# A minibinder against an anti-sigma factor antagonist

A glycine lay exposed on a helix at the heart of the binding site, its missing side chain leaving room for a partner to approach closely. The target was an anti-sigma factor antagonist, and the binder a 74-residue helical miniprotein. All structures and binding effects were computed, not measured.

Target sequence: MDLDLSARDLEGVSVVAVNGEIDVYTAPRLRDRITDLVGSGTYRIVIDLEGVEFLDSTGLGVLVGGLKKVRAHNGSLQLVCTQERLLKIFRITGLAKVFAIHEDVASAVAAA

Starting binder: MSVLEELIRAGRELKRVIRRRKSEDSEEVLRLIEKAVDIVTNSKYREKYGGPDLAADLADLFRLIKKLFEDDDR

The predicted pose of the binder on its target:
């Protein structure tokens, strides 16, 4: 499987663990999961990227779209990522100024 | 204006801002943008993977990155 998504509720925050590759083929699945969460009234979301092997601009677009959706409901979308290769992408695009990126799920949930 | 036309315009405007930087990092961002536009505008991919929602997300992304670059220039 190129992408695996799992979600669990932690103190009123939905934690979506993402494993595999996020690209044009798989990004719609992540988008749909976020859309479903928001549609069911979940506005505090953590996207855990620690299992992500590849991330391109389509994945970044989905994350920005998700952030926009939750912010429309006064919610939050937090990221978990320690992989320097991915962190560089957030830095060079300027998105590190937009997303709160945490070293672990506990910190992300506390900030959500 | 269609979502695809919005994406193409957003990408073109972002590339214009990025090219003024002339750095190794800005070239990497430029390639990332161009690859995404090429993939999403490919009619074969649009037919199979759905176009409008992903194209809208990318257009929003490009406009946000453009704003971040413009703010950094100030």
């Amino acid at each position: 499987m190129d992408l695996d998504l799992s979600a669990r509720d932690l103190e009123g925050v939905s934690v979506v663990a993402v494993n595999g590759e996020i690209d044009v083929y798989t990004a719609p699945r992540l988008r749909d999961r976020i859309t479903d969460l928001v549609g069911s009234g979940t506005y505090r979301i953590v996207i855990d990227l620690e299992g992500v092997e590849f991330l391109d601009s389509t994945g970044l677009g989905v994350l920005v779209g998700g952030l926009k959706k939750v912010r429309a409901h006064n919610g939050s979308l937090q990221l978990v990522c320690t992989q320097e290769r991915l962190l560089k992408i957030f830095r060079i695009t300027g998105l590190a100024k937009v997303f709160a990126i945490h070293e672990d799920v506990a910190s992300a949930v506390a900030a959500a | 204006m269609s979502v695809l036309e919005e994406l193409i315009r957003a990408g073109r405007e972002l590339k214009r801002v990025i090219r003024r930087r002339k750095s190794e990092d800005s070239e990497e961002v430029l390639r990332l943008i161009e690859k995404a536009v090429d993939i999403v505008t490919n009619s074969k991919y649009r037919e199979k993977y759905g176009g409008p929602d992903l194209a809208a997300d990318l257009a929003d992304l490009f406009r946000l990155i453009k704003k971040l670059f413009e703010d950094d220039d100030r």

The binder met the target mainly through helices 2 and 4. Each candidate was built from, and compared with, the best so far, called the working design.

## Asp25Trp, Glu28Val and Ala36Tyr

On binder helix 2, Asp25 and Glu28 touched target Ile92, Glu28 also formed a salt bridge with target Lys88, and Ala36 grazed target Ser57. Predicted binding strength was far lower than for the starting design, which was retained. Tyr36 hydrogen-bonded to target Asp56, but the salt bridge disappeared, as did binder Leu32's backbone hydrogen bond to target Ser57. Those losses probably outweighed the added packing.

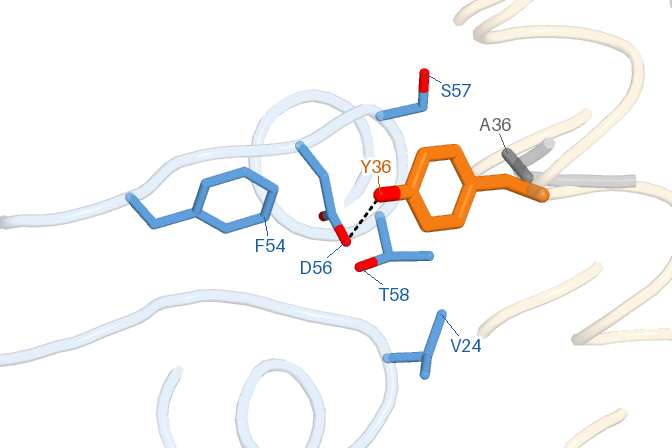
Ala36Tyr, with the old side chain gray, the new one orange and target residues, including Asp56 and Ser57, blue. Here and below, any dashes link polar atoms that lie close in one sampled model; the text counts only contacts that most of the models share.

## Asp73Met

Asp73, at the end of binder helix 4, had no lasting target contact. The computed change in binding was an increase, and Met73 entered the working design. It made no lasting contact either, so the interface did not explain the gain.

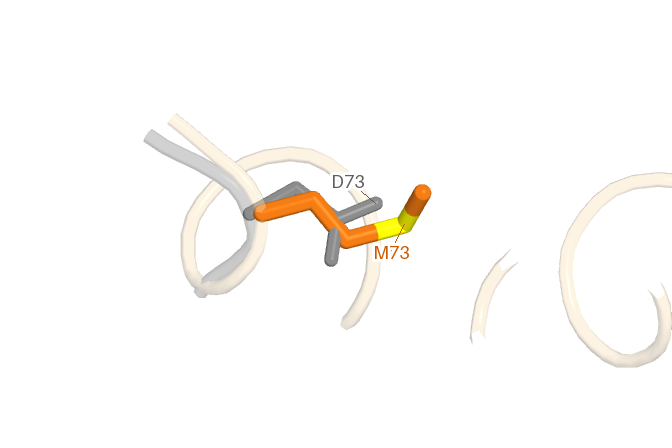
Asp73Met, with no target residue near enough to draw.

## Leu58Ile, Leu61Val and Leu68Glu

Along binder helix 4, Leu58 touched target Ser57 and Thr58; Leu61 touched target Ser57, Leu60, Gly61 and Leu95; and Leu68 touched target Gly94, Leu95 and Val98. According to the prediction, this candidate held the target less well, and it was dropped. Neither Val61 nor Glu68 reached target Leu95, suggesting that shortened or charged side chains covered this nonpolar surface poorly.

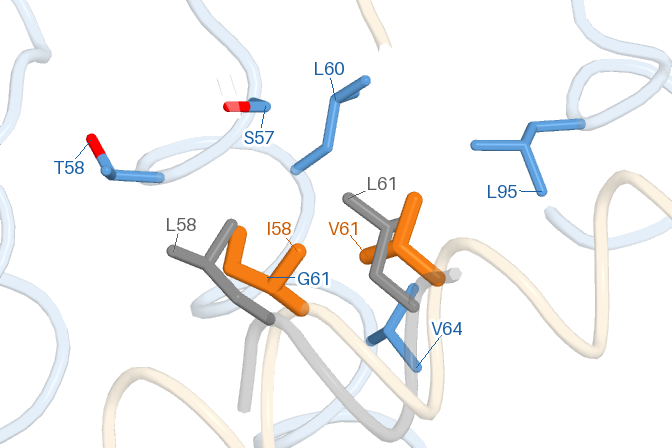
Leu61Val and Leu58Ile with target Ser57, Leu60, Val64 and Leu95.

## Val40Leu, Asp60Asn and Asp72Gln

Binder Val40, on helix 2, grazed target Val24 and Thr58, while binder Asp60 and Asp72 paired with target Lys68 and Lys97, respectively. On balance, predicted binding was unaffected, and the working design stood. Leu40 settled against target Val24, and the neutral amides gave up both salt bridges. Either those bridges mattered little or opposing effects cancelled.

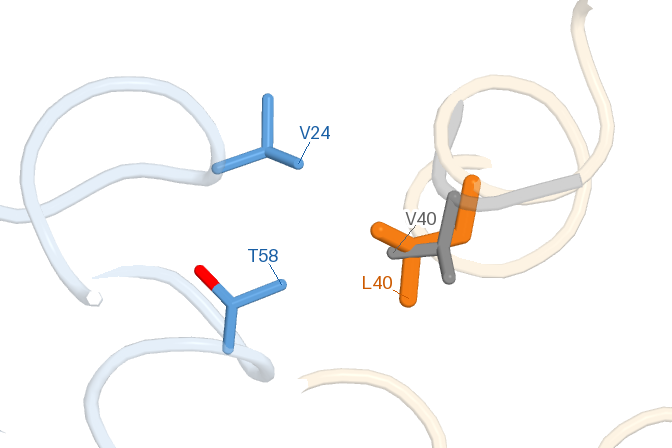
Val40Leu with target Val24 and Thr58.

## Lys22Gly, Tyr49Pro and Leu54Ile

In the binder's loops, Lys22 had no lasting target contact and Tyr49 touched target Tyr25. Leu54, on binder helix 4, touched target Val24, Pro28 and Thr58. Modelled affinity increased, and all three mutations were kept. Of the three, only Ile54 steadily touched the target, at Ala27, Pro28 and Thr58. Its branched shape or altered loop geometry may have helped, but no mutation was tested alone.

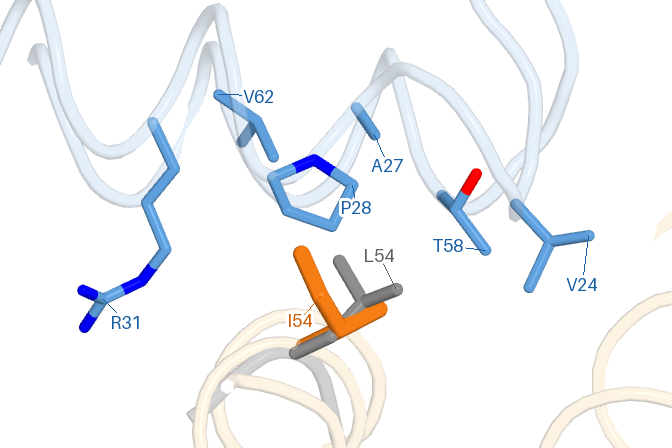
Leu54Ile with target Val24, Ala27, Pro28 and Thr58.

## Leu32Tyr, Val40Glu and Leu64Met

Binder Leu32 hydrogen-bonded through its backbone to target Ser57, Val40 grazed target Val24 and Thr58, and Leu64 touched target Val64, Leu95 and Val98. The candidate was predicted to bind far less strongly than the working design and was discarded. Tyr32 bonded instead to the backbone of target Leu55, Met64 kept the same partners, and binder Tyr45 lost target Val24. Aromatic bulk, or Glu40's charge beside that valine, may have displaced the binder.

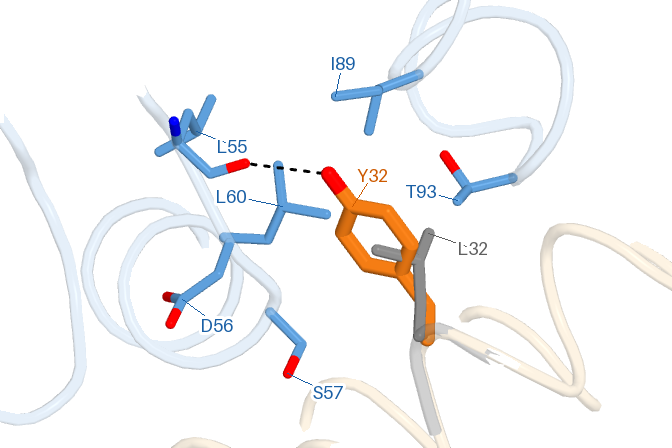
Leu32Tyr with target Leu55, Ser57, Leu60 and Ile89.

## Asp25Tyr, Val29Ile and Phe69Tyr

Binder Asp25 and Val29 rested on target Ile92, and binder Phe69 on target Thr93. Computed binding strength was lower than for the working design, which stayed. Tyr25 added target Lys88, Ile29 kept its partner, and Tyr69 exchanged its packing for a hydrogen bond to target Ile92's backbone. That bond may not have repaid stripping water from the hydroxyl.

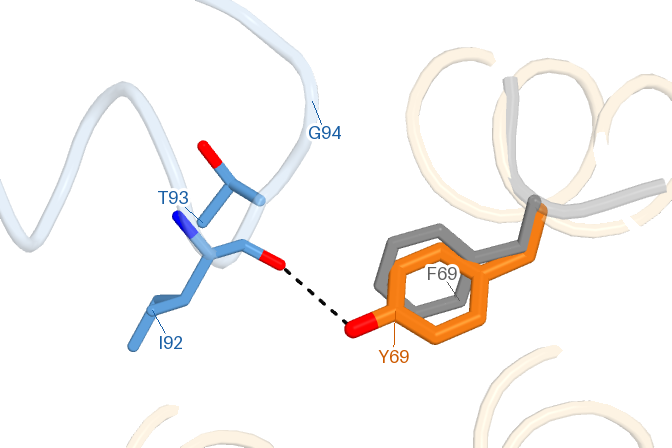
Phe69Tyr with target Ile92, Thr93 and Gly94.

## Glu28Arg

Binder Glu28 paired with target Lys88 and lay against target Ile92. The predicted change was a large decrease in binding, so glutamate stayed. Arg28 placed its positive charge beside the lysine. Turning attraction into repulsion was the likely cause.

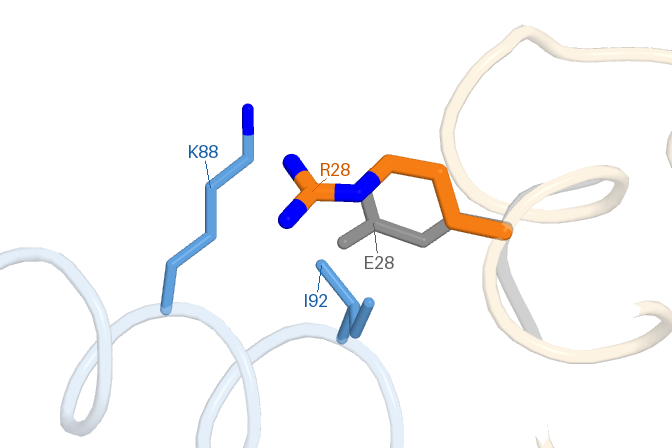
Glu28Arg with target Lys88 and Ile92.

## Ala36Leu, Leu58Val and Leu68Ala

Binder Ala36 and Leu58 both met target Ser57, the former faintly, while binder Leu68 covered target Gly94, Leu95 and Val98. The prediction made this candidate much worse at holding the target, and it was dropped. Leu36 gained packing, but Val58 only brushed target Gly61 and Ala68 kept only target Gly94. Shrinking these side chains probably left gaps beneath helix 4.

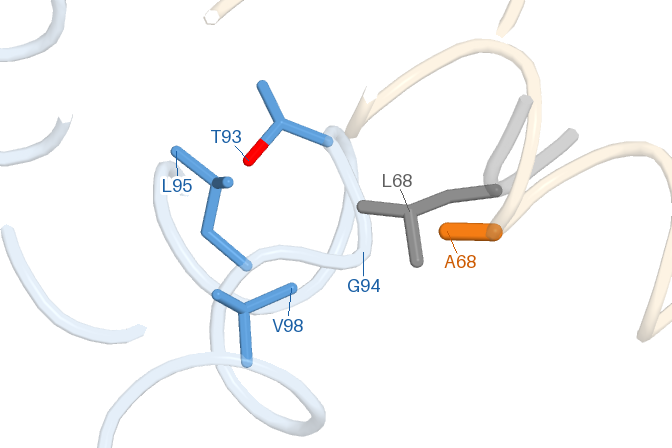
Leu68Ala with target Gly94, Leu95 and Val98.

## Leu32Ala, Ala36Leu and Leu68Val

Binder Leu32 and Ala36 adjoined target Ser57, and binder Leu68 covered target Gly94, Leu95 and Val98. The net result was much poorer predicted binding, and nothing was kept. Leu36 pressed against the serine, but Ala32 lost steady contact and Val68 reached only target Gly94. Nonpolar character apparently could not substitute for length.

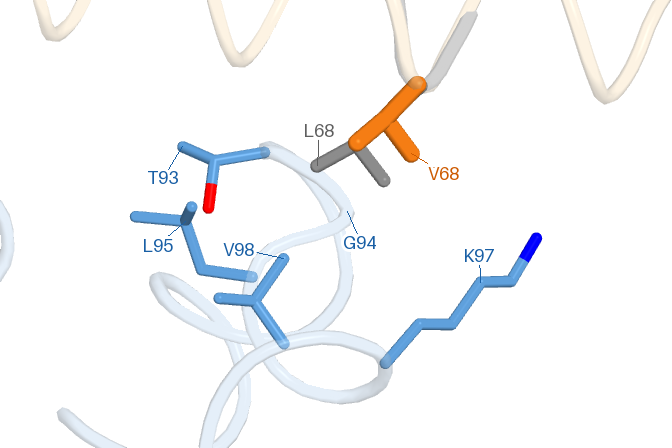
Leu68Val with target Gly94, Leu95 and Val98.

## Val40Leu

Binder Val40, lightly touching target Val24 and Thr58, was now mutated alone. Predicted affinity fell sharply relative to the working design, which stood. Leu40 merely skimmed target Val24, a contact change too small to explain the loss.

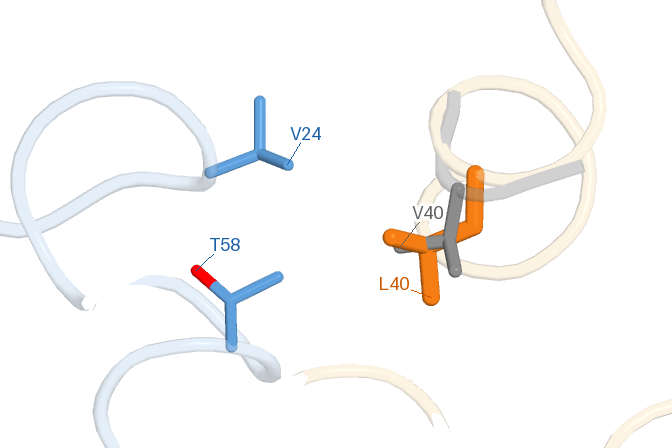
Val40Leu beside target Val24 and Thr58.

## Ile65Met

Ile65, on binder helix 4, rested on target Thr93. The candidate was expected to bind about as strongly as the working design and was not adopted. Met65 kept that contact, suggesting that either nonpolar shape fitted.

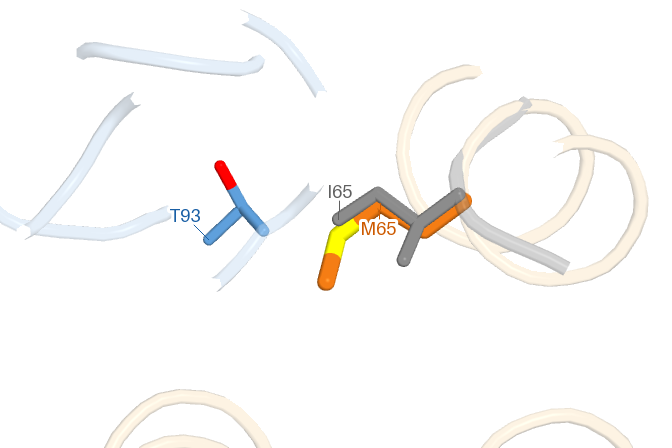
Ile65Met with target Thr93.

## Asp25Asn, Leu64Ala and Leu68Tyr

Binder Asp25 touched target Ile92, while binder Leu64 and Leu68 shared target Leu95 and Val98. Modelled binding strength was far lower, and the candidate was discarded. Asn25 kept its partner, Ala64 scarcely reached the target, and Tyr68 shifted toward target Thr93 and Lys97, which binder Phe69 and Asp72 released. A gap beside an oversized ring may have unseated the helix end.

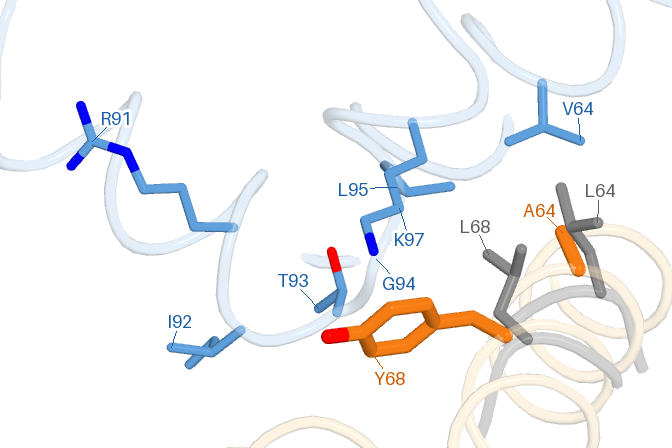
Leu68Tyr and Leu64Ala with target Val64, Thr93, Leu95 and Lys97.

## Ala36Ser

Binder Ala36 lay just within reach of target Ser57. The calculation showed essentially no change in binding, so alanine stayed. Ser36 hydrogen-bonded to that serine, probably gaining little over bonding to water.

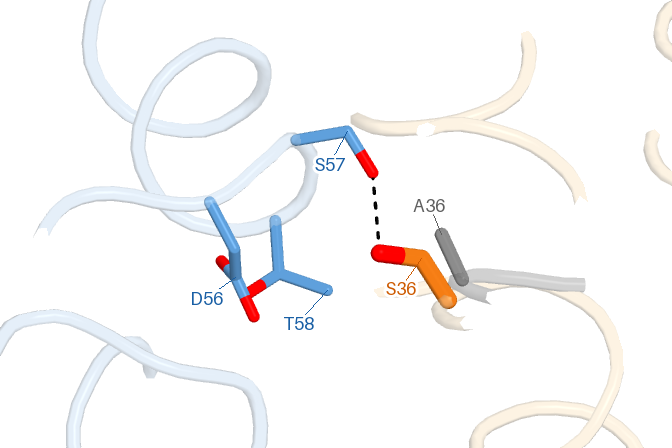
Ala36Ser with target Asp56, Ser57 and Thr58.

## Ala36Pro, Val40Leu and Ile65Met

Binder Ala36 grazed target Ser57, Val40 grazed target Val24 and Thr58, and Ile65 touched target Thr93. According to the prediction, this candidate held the target better, and it became the working design. Pro36 nestled against target Thr58, Leu40 against target Val24 and Met65 against target Thr93, although binder Leu64 and Leu68 lost some contacts.

Alone, Val40Leu had been strongly unfavorable and Ile65Met neutral, so context mattered. Proline, which can bend a helix, may have positioned Leu40 better, but it was never tested separately.

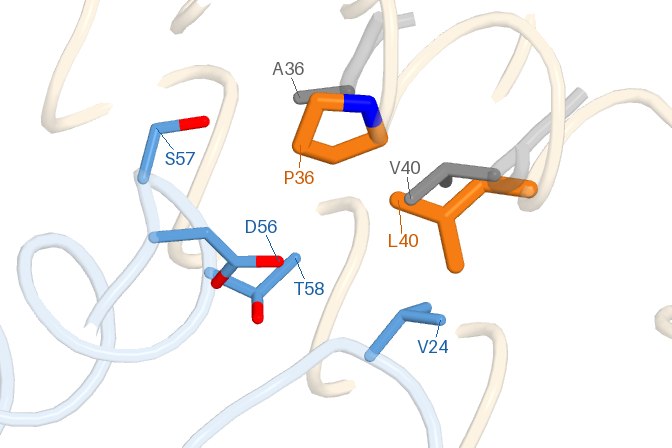
Ala36Pro and Val40Leu with target Val24, Ser57 and Thr58.

## Glu5Asp, Ile18Val and Asp53Ala

Glu5 and Ile18, on binder helix 1, lacked lasting target contacts, whereas binder Asp53 formed a salt bridge with target Arg31. Overall, predicted binding was unaffected, and nothing was adopted. Ala53 still touched the arginine, and a new bridge from binder Asp25 to target Lys88 may have offset the lost one.

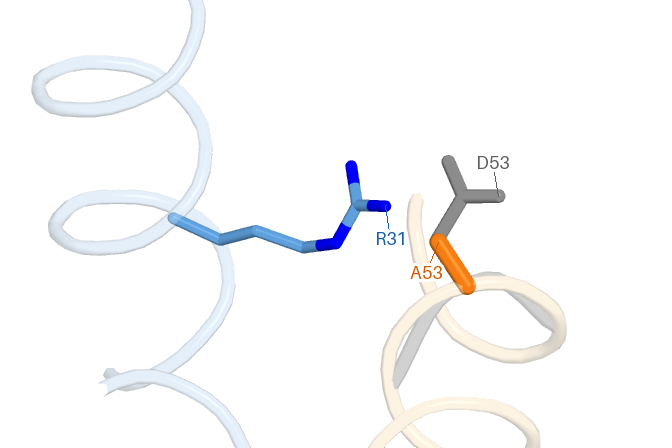
Asp53Ala with target Arg31.

## Glu6Arg, Lys35Arg and Lys67Glu

Glu6, Lys35 and Lys67, on binder helices 1, 2 and 4, had no persistent target partners. Computed affinity was maintained, and the working design stayed. Only Arg35 brushed the target, at Phe54. The two charge reversals were probably tolerated because they lay outside the interface.

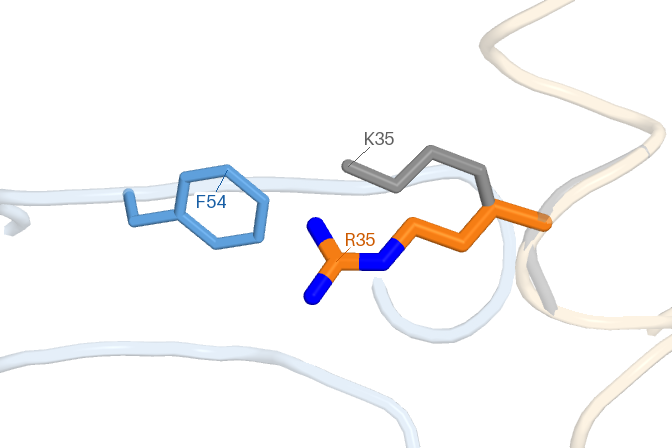
Lys35Arg with target Phe54.

## What the target wanted from a binder

The best design carried Lys22Gly, Ala36Pro, Val40Leu, Tyr49Pro, Leu54Ile, Ile65Met and Asp73Met. It was predicted to bind far better than the start, with a confidently modelled interface.

Final binder: MSVLEELIRAGRELKRVIRRRGSEDSEEVLRLIEKPVDILTNSKYREKPGGPDIAADLADLFRLMKKLFEDDMR

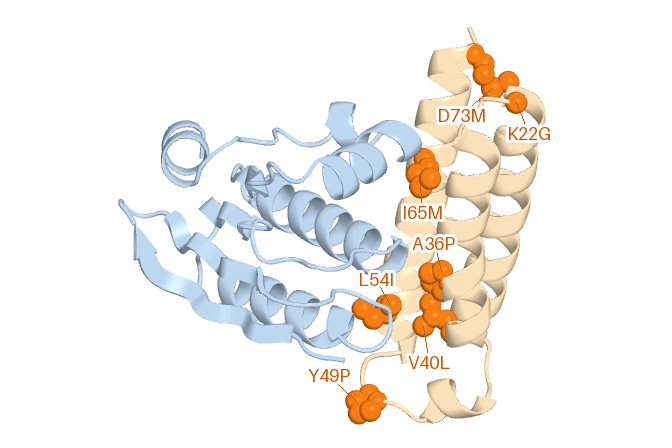
The final complex, with the target pale blue, the binder pale orange and mutated side chains as orange spheres.

The predictions favored a nonpolar stripe along binder helix 4: Ile54, leucines at 58, 61, 64 and 68, isoleucine or methionine at 65, and Phe69. Candidates that shortened these leucines, or put charge or a ring at 68, fared worse, though always with other mutations present.

On binder helix 2, they favored glutamate at 28 facing target Lys88, leucine at 32 beside target Ser57, and Pro36 with Leu40 in the combination that included Met65. They gave little reason to add hydrogen bonds for their own sake, and argued against bulky residues at 36, Val40Leu alone and a positive charge facing target Lys88.